Designing a minibinder for a Hyphomicrobiales diacylglyceryl transferase

The target is diacylglyceryl transferase from a Hyphomicrobiales bacterium.

Target sequence: MGSQLQIEPIGENPLDLIEHIAAGRQWTFERGGDEEITLSLPGQWAEYQLTLNWNEDIESLHLACMFDFKAPEARRGETGKLILRLNEQLWLGNFDLWRDEGALLFRYGALLAGGADINVLQCETMLQLALEACERFYPAFQYVIWAGHTAEEAMEIALFETVGSA

Starting binder: SEDPEKMSEEELLEYIRKVFEELMKTSRDDEAEQRRLRLEIIRLFRVHFERFGEEINEELAQLVHEVLEYFKNR

Structure prediction before any mutation:
């Protein structure tokens, strides 16, 4: 177990760390130069497509996980209500709905400007948090979009998955 | 037909229900088979919605509810 290099940043492009993690985990990935990497992460409900973009000009890493279904126009209002309720439960990142396309995604951004470094554990934690958020709330979106439930009803399902005993 | 993209809406709903019946017969301790059938049902819901879903289909909505309740209970 070689732990001696895990603190050292990998150059100035955090996507190199992300690629290293994906390769070590044997995740499918596709690197798009210095600015983009896309990962396919297996999950309970879907195989999640996670795209990370590195904006060197502002030294910011952006993560987006697109869901494999969209909200049709008739359901976008209720989906928006659900998103507002879900985002209240999140410490980091947020769900978003792109109105014109109905695309549904989880987003998270990290600012590294000002001499901030990022290490392997921070990258792993960021990826895990994104996956956990998507896994936790994917069924709530299914209830609203596919089953026609209200955001309130779908939130009851989401809270069920987070509550231990009571 | 076994191609959900070519089934009629009635055939697709019947097929989803058959897969759900298969899931309910599967031991909950068989985590790999449970996962396989879960992902297949969810994929079939997505196919139905993409092909027929401009309006809520009441039979699909009930089926989604039943399936998700099944997963919530264990």
């Amino acid at each position: 177990m070689g732990s001696q290099l895990q603190i050292e940043p990998i150059g100035e492009n955090p996507l190199d760390l992300i690629e290293h993690i994906a390769a070590g985990r044997q995740w499918t990935f596709e690197r798009g130069g210095d600015e983009e990497i896309t990962l396919s992460l297996p999950g309970q409900w879907a195989e999640y497509q996670l795209t990370l973009n590195w904006n060197e000009d502002i030294e910011s890493l952006h993560l987006a996980c697109m869901f494999d279904f969209k909200a049709p126009e008739a359901r976008r209002g209720e989906t928006g209500k659900l998103i507002l309720r879900l985002n209240e439960q999140l410490w980091l990142g947020n769900f978003d709905l792109w109105r014109d396309e109905g695309a549904l995604l989880f987003r998270y951004g990290a600012l590294l400007a000002g001499g901030a470094d990022i290490n392997v554990l921070q990258c792993e934690t960021m990826l895990q948090l994104a996956l956990e958020a998507c896994e936790r709330f994917y069924p709530a979106f299914q209830y609203v979009i596919w089953a026609g439930h209200t955001a309130e009803e779908a939130m009851e399902i989401a809270l069920f998955e987070t509550v231990g005993s009571a | 037909s076994e191609d959900p993209e070519k089934m009629s809406e009635e055939e697709l709903l019947e097929y989803i229900r058959k897969v759900f019946e298969e899931l309910m017969k599967t031991s909950r301790d068989d985590e790999a088979e449970q996962r396989r059938l879960r992902l297949e049902i969810i994929r079939l819901f997505r196919v139905h919605f993409e092909r027929f879903g401009e309006e809520i289909n009441e039979e699909l909505a009930q089926l989604v509810h039943e399936v998700l309740e099944y997963f919530k209970n264990r």

All structures and binding effects described here are inferred by computation, and none has been observed experimentally.

1. I42→V/K72→R makes the binder more likely to bind, by the model, than the starting design. On the binder's second helix, the smaller valine keeps isoleucine's contacts with the target's aromatic W45, Y138 and W146. On the third helix, lysine rested against target F160, whereas arginine only grazes it and I157. Binder V64 and L68 also reach target Q142 and P139, respectively. The helices may be settling more snugly, though neither mutation can be credited alone. This variant becomes the reference, the best design so far, on which further mutations are made.

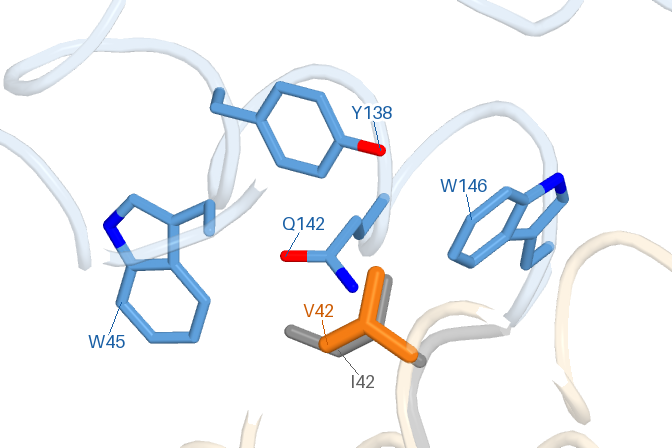
I42→V beside target W45, Y138, Q142 and W146, with the old side chain in gray, the new one in orange and target residues in blue. Here and below, any dashes link polar atoms that lie close in one sampled model; the text goes by what most predictions agree on, which may be fewer bonds.

2. With F45→M/F49→Y, both on the second helix, predicted binding is weaker. Methionine still touches target W146, and tyrosine keeps phenylalanine's contacts with target P72, I145 and W146 while adding a hydrogen bond to the K70 backbone. Binder L68, however, loses target Q142. Replacing a flat ring with a flexible chain at position 45 could be the cost, but the contacts do not settle it. The reference stays.

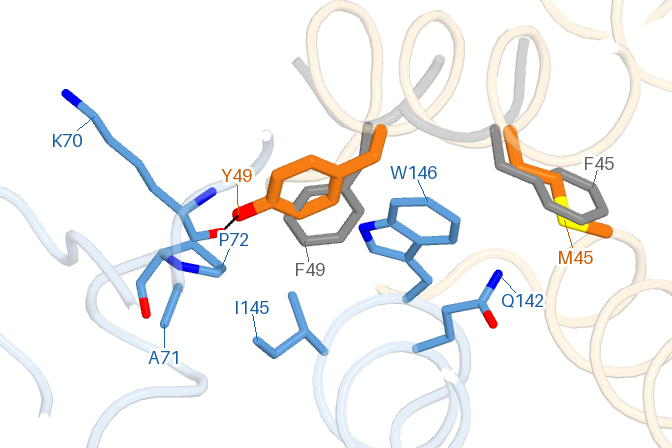
F45→M/F49→Y near target K70, P72, I145 and W146.

3. R46→H/L68→A scores far below the reference. Histidine on the second helix still meets target D68, F69 and W146, but lacks arginine's salt bridge to D68. Alanine on the third helix keeps target W45 and P139 but no longer reaches Q142 or Y143, and binder R38 and L39 lose their packing against W45. Both the missing charge pair and the reduced hydrophobic cover plausibly contribute.

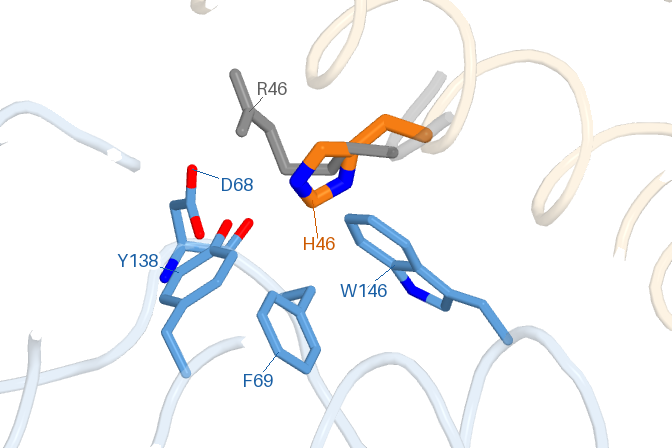
R46→H with target D68, F69, Y138 and W146.

4. S8→T leaves predicted affinity about the same. The position lies in a loop near the binder's N-terminus, where neither residue makes lasting contact with the target, so an extra methyl group has little to act on. Serine is retained.

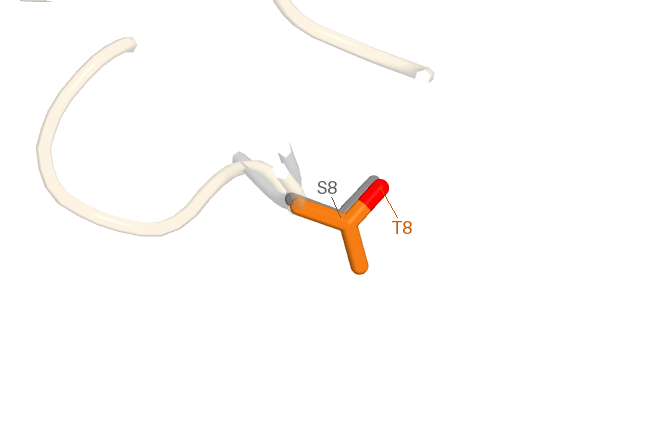
S8→T, with no target residue near enough to draw.

5. V42→I/R46→A is predicted to be severely damaging. Alanine touches only target W146, giving up F69 and the salt bridge to D68. The restored isoleucine meets W45 but not Y138 or W146. Since isoleucine reached those rings in the starting design, the loss of arginine is the likelier main cause, although the pair cannot prove it.

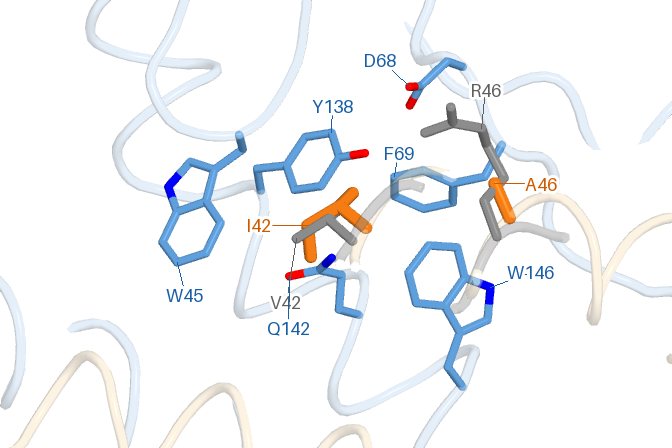
V42→I/R46→A among target W45, D68, F69, Y138 and W146.

6. E69→V is predicted to be tolerated, with no clear gain. Glutamate on the third helix hydrogen-bonds to target Y143, while valine has no stable partner. Binder H65 now bonds to Y143 instead, which may compensate. The reference keeps its glutamate.

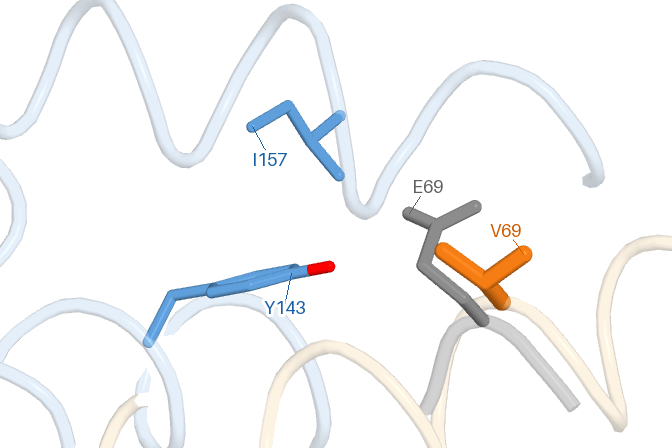
E69→V near target Y143 and I157.

7. Predicted affinity is lower for L68→T. Threonine still touches target W45, P139 and Y143 but loses Q142. This mutation comes alone, so it shows directly that the model prefers leucine here. A short, polar side chain probably fills this largely hydrophobic patch less well, and new contacts from binder I56 and H65 do not make up the difference.

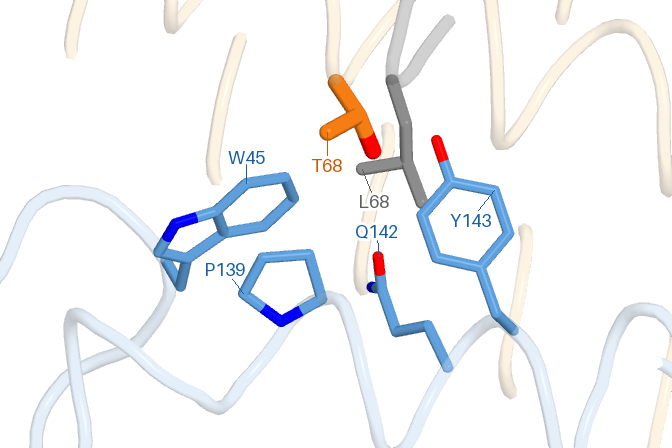
L68→T facing target W45, P139, Q142 and Y143.

8. L68→F/R72→K is much less likely to bind, by the model. Phenylalanine touches the same target residues as leucine, and lysine skims F160 much as arginine did, though it misses I157. Binder V64 loses target Q142. These small shifts do not explain so large a drop. The rigid ring may fit poorly, but the return to lysine could also matter.

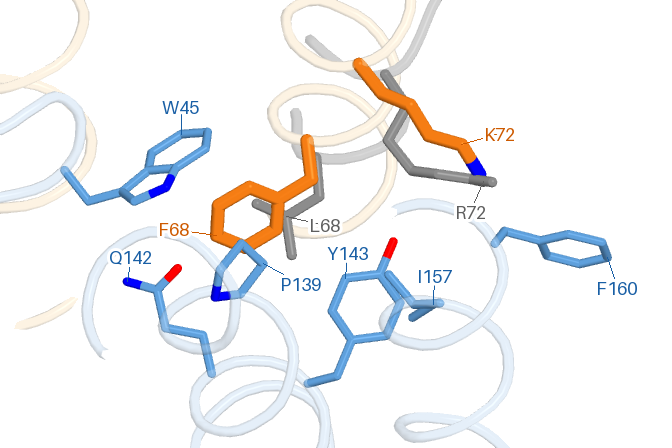
L68→F/R72→K with target W45, P139, Q142, Y143, I157 and F160.

9. H65→Y/E69→N, a pair on the third helix, scores below the reference. Tyrosine lies against target Y143, which histidine only brushed, while asparagine loses glutamate's hydrogen bond to that residue. With histidine also gone, the substitute bond seen with E69→V does not appear. Leaving Y143 without either partner may outweigh the added ring contact.

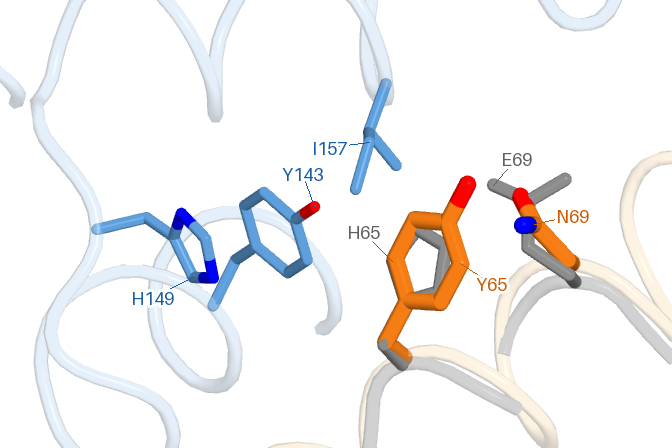
H65→Y/E69→N near target Y143, H149 and I157.

10. For R46→E/E50→D, predicted binding is far weaker. The model cannot place this binder reliably, so there are no new contacts to interpret. In the reference, R46 pairs with target D68 and E50 lies at the edge of that same residue. Reversing the charge at 46 would turn attraction into repulsion, a likely explanation, though the shortened acid at 50 is not tested separately.

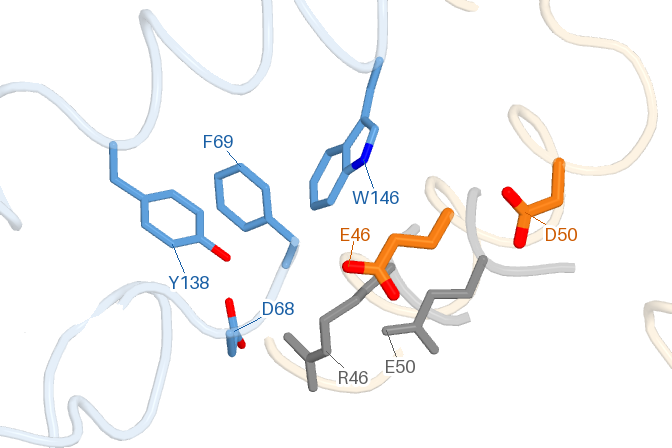
R46→E/E50→D shown with target D68, F69, Y138 and W146.

11. E69→R lowers predicted affinity. The hydrogen bond to target Y143 disappears, and arginine finds no lasting contact of its own. Valine lost that bond without penalty, so its loss alone is an incomplete explanation. Here binder H65 does not take over, and the added positive charge may also be unhelpful.

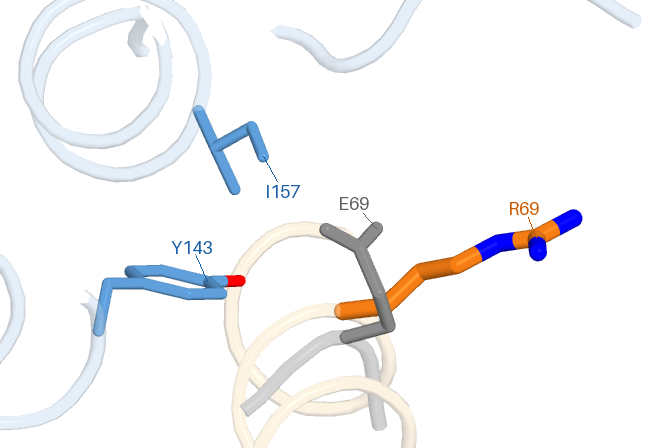
E69→R beside target Y143 and I157.

12. The model rates F45→W/L68→I as less likely to bind. Tryptophan keeps target W146 and adds Q142, but isoleucine holds only P139 and Y143, losing W45 and Q142. Binder R46 also slips off W146. The larger ring may disturb its neighbours, or isoleucine's branching close to the backbone may suit the patch less well than leucine's shape.

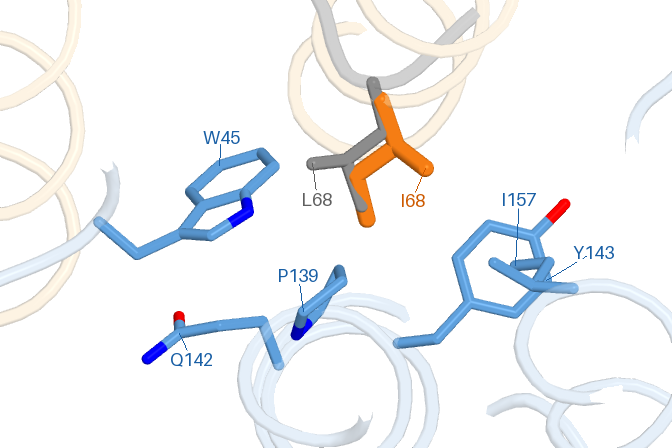
L68→I with target W45, P139, Q142 and Y143.

13. I56→V/L68→K is predicted to be highly damaging, and the model finds no dependable arrangement for the complex. In the reference, I56 sits in a binder loop against target G148, and L68 covers the patch around W45 and Y143. Burying a charged lysine there would be costly, which fits the other results at 68, but a share for valine cannot be excluded.

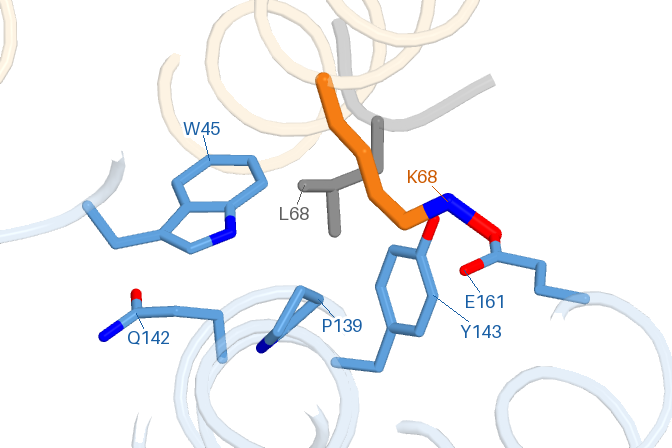
L68→K shown with target W45, P139, Q142, Y143 and E161.

14. With F49→N, predicted binding is much stronger. Asparagine gives up phenylalanine's contact with target I145, keeps P72 and W146, and hydrogen-bonds to the K70 backbone. Binder loop residue E54 now lies against target P72 and E73 and bonds to the E73 backbone. Tyrosine also bonded to K70, in a variant that fared worse, so that bond may not be the whole story. Removing the bulky ring plausibly lets the loop approach the target. This variant becomes the reference.

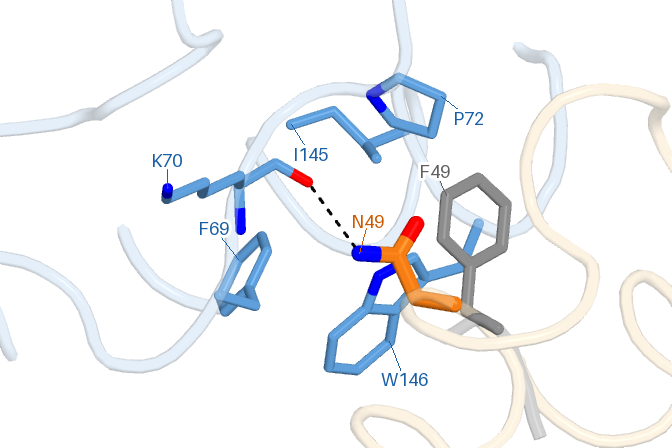
F49→N among target F69, K70, P72, I145 and W146.

15. S8→T, now on the new reference, again scores about level. Both side chains remain without a steady target partner, as expected for a position outside the interface, and serine stays.

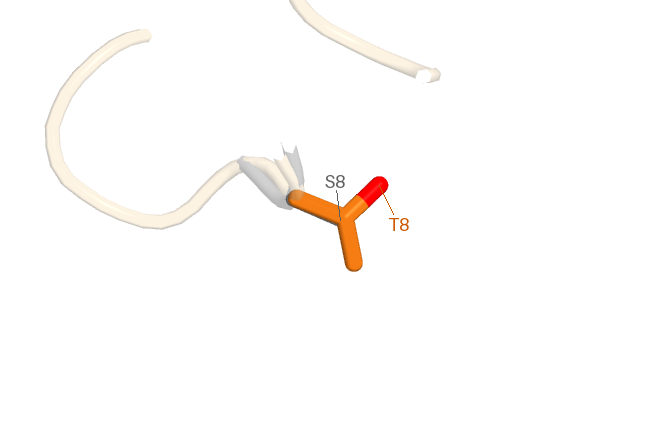
S8→T, with no target residue within drawing range.

16. Predicted affinity is far lower for L39→S/R46→H. Serine on the second helix loses leucine's contacts with target W45 and A46. Histidine remains against D68, F69 and W146, but lacks both the salt bridge and the hydrogen bond to Y138 that arginine makes in this reference. Binder R35 also loses its bond to the target's G43 backbone. Either mutation could loosen this helix, and their effects cannot be separated.

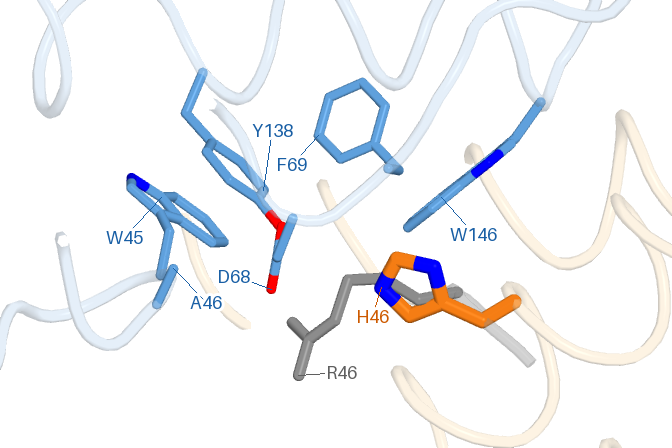
R46→H with target W45, A46, D68, F69, Y138 and W146.

17. L63→I makes no appreciable difference to predicted binding. Neither residue at this third-helix position holds a contact with the target. Binder L60 and V64 lose target W146 while R72 gains F160, with no evident net effect. The reference is unchanged.

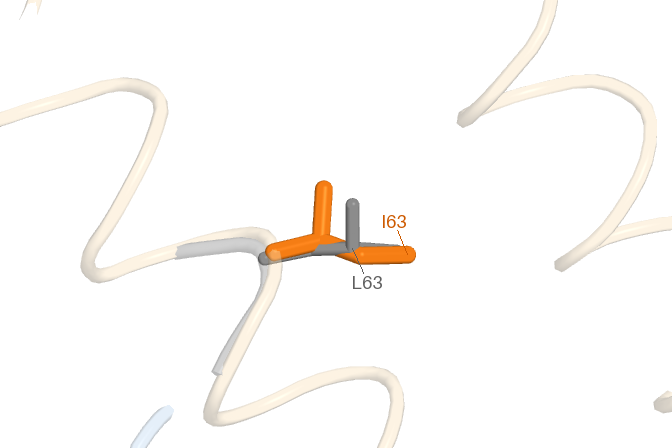
L63→I, with no target residue close enough to show.

18. H65→F/R74→Q is predicted to be tolerated, without an advantage. Phenylalanine only brushes target Y143, much as histidine did, and position 74 at the binder's tail has no stable contact either way. Binder R72 loses the salt bridge it makes to target E161 in this reference, suggesting that this pairing is dispensable. Neither mutation is kept.

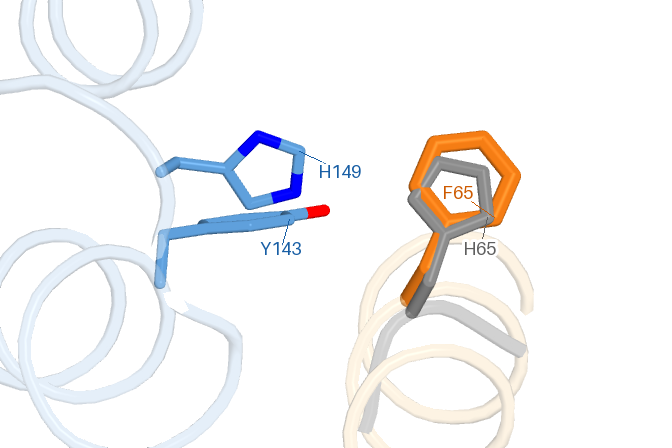
H65→F near target Y143 and H149.

19. E54→V/L60→P scores below the reference. Valine only grazes target P72 and A74, losing glutamate's hydrogen bonds to the E73 and A74 backbone. Proline loses leucine's contact with target W146 and may distort the third helix, where L68 also lets go of W45 and P139. Both lost polar contacts and a disturbed helix are plausible causes.

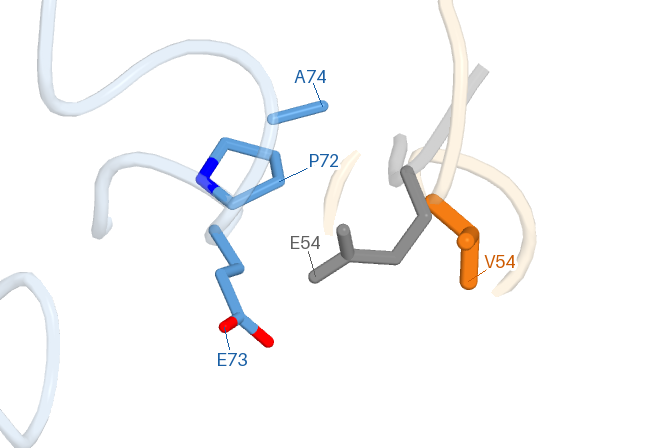
E54→V beside target P72, E73 and A74.

The best design overall is variant 14, which carries I42→V/F49→N/K72→R. It scores far above the starting binder, and its interface is predicted with confidence.

Final binder: SEDPEKMSEEELLEYIRKVFEELMKTSRDDEAEQRRLRLEIVRLFRVHNERFGEEINEELAQLVHEVLEYFRNR

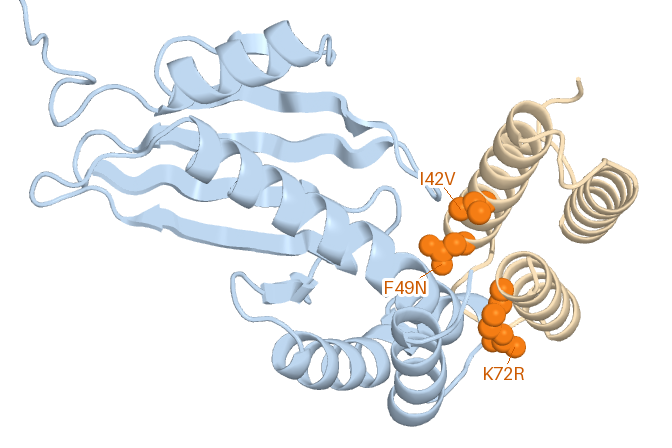
The final complex, with the target in pale blue, the binder in pale orange and the side chains that differ from the start as orange spheres.

The predictions favor a binder that covers the target's W45 and W146 with well-fitted hydrophobic side chains. Binder L39, V42, L68 and F71 surround W45, while V42, F45, L60 and V64 meet W146. Leucine is the preferred residue at 68: threonine is worse on its own, and variants with alanine, isoleucine, phenylalanine or lysine all fall too, although each carries another mutation.

Around that core, the model favors specific polar partners. Arginine at binder position 46 pairs with target D68 and bonds to Y138, and every variant replacing it drops sharply, always alongside a second change. The clearest gain comes from a small, polar asparagine at 49, which bonds to the target's K70 backbone and appears to let binder E54 reach the backbone of E73 and A74. Binder R35 and R38 make further backbone bonds, to target G43 and Q44.

Binder positions 8, 63, 65 and 74 have some latitude, and 69 accepts valine. The predictions argue against removing or reversing the charge at 46, reshaping or charging 68, keeping a bulky ring at 49, placing arginine at 69, and combining a nonpolar residue at 54 with proline in the third helix.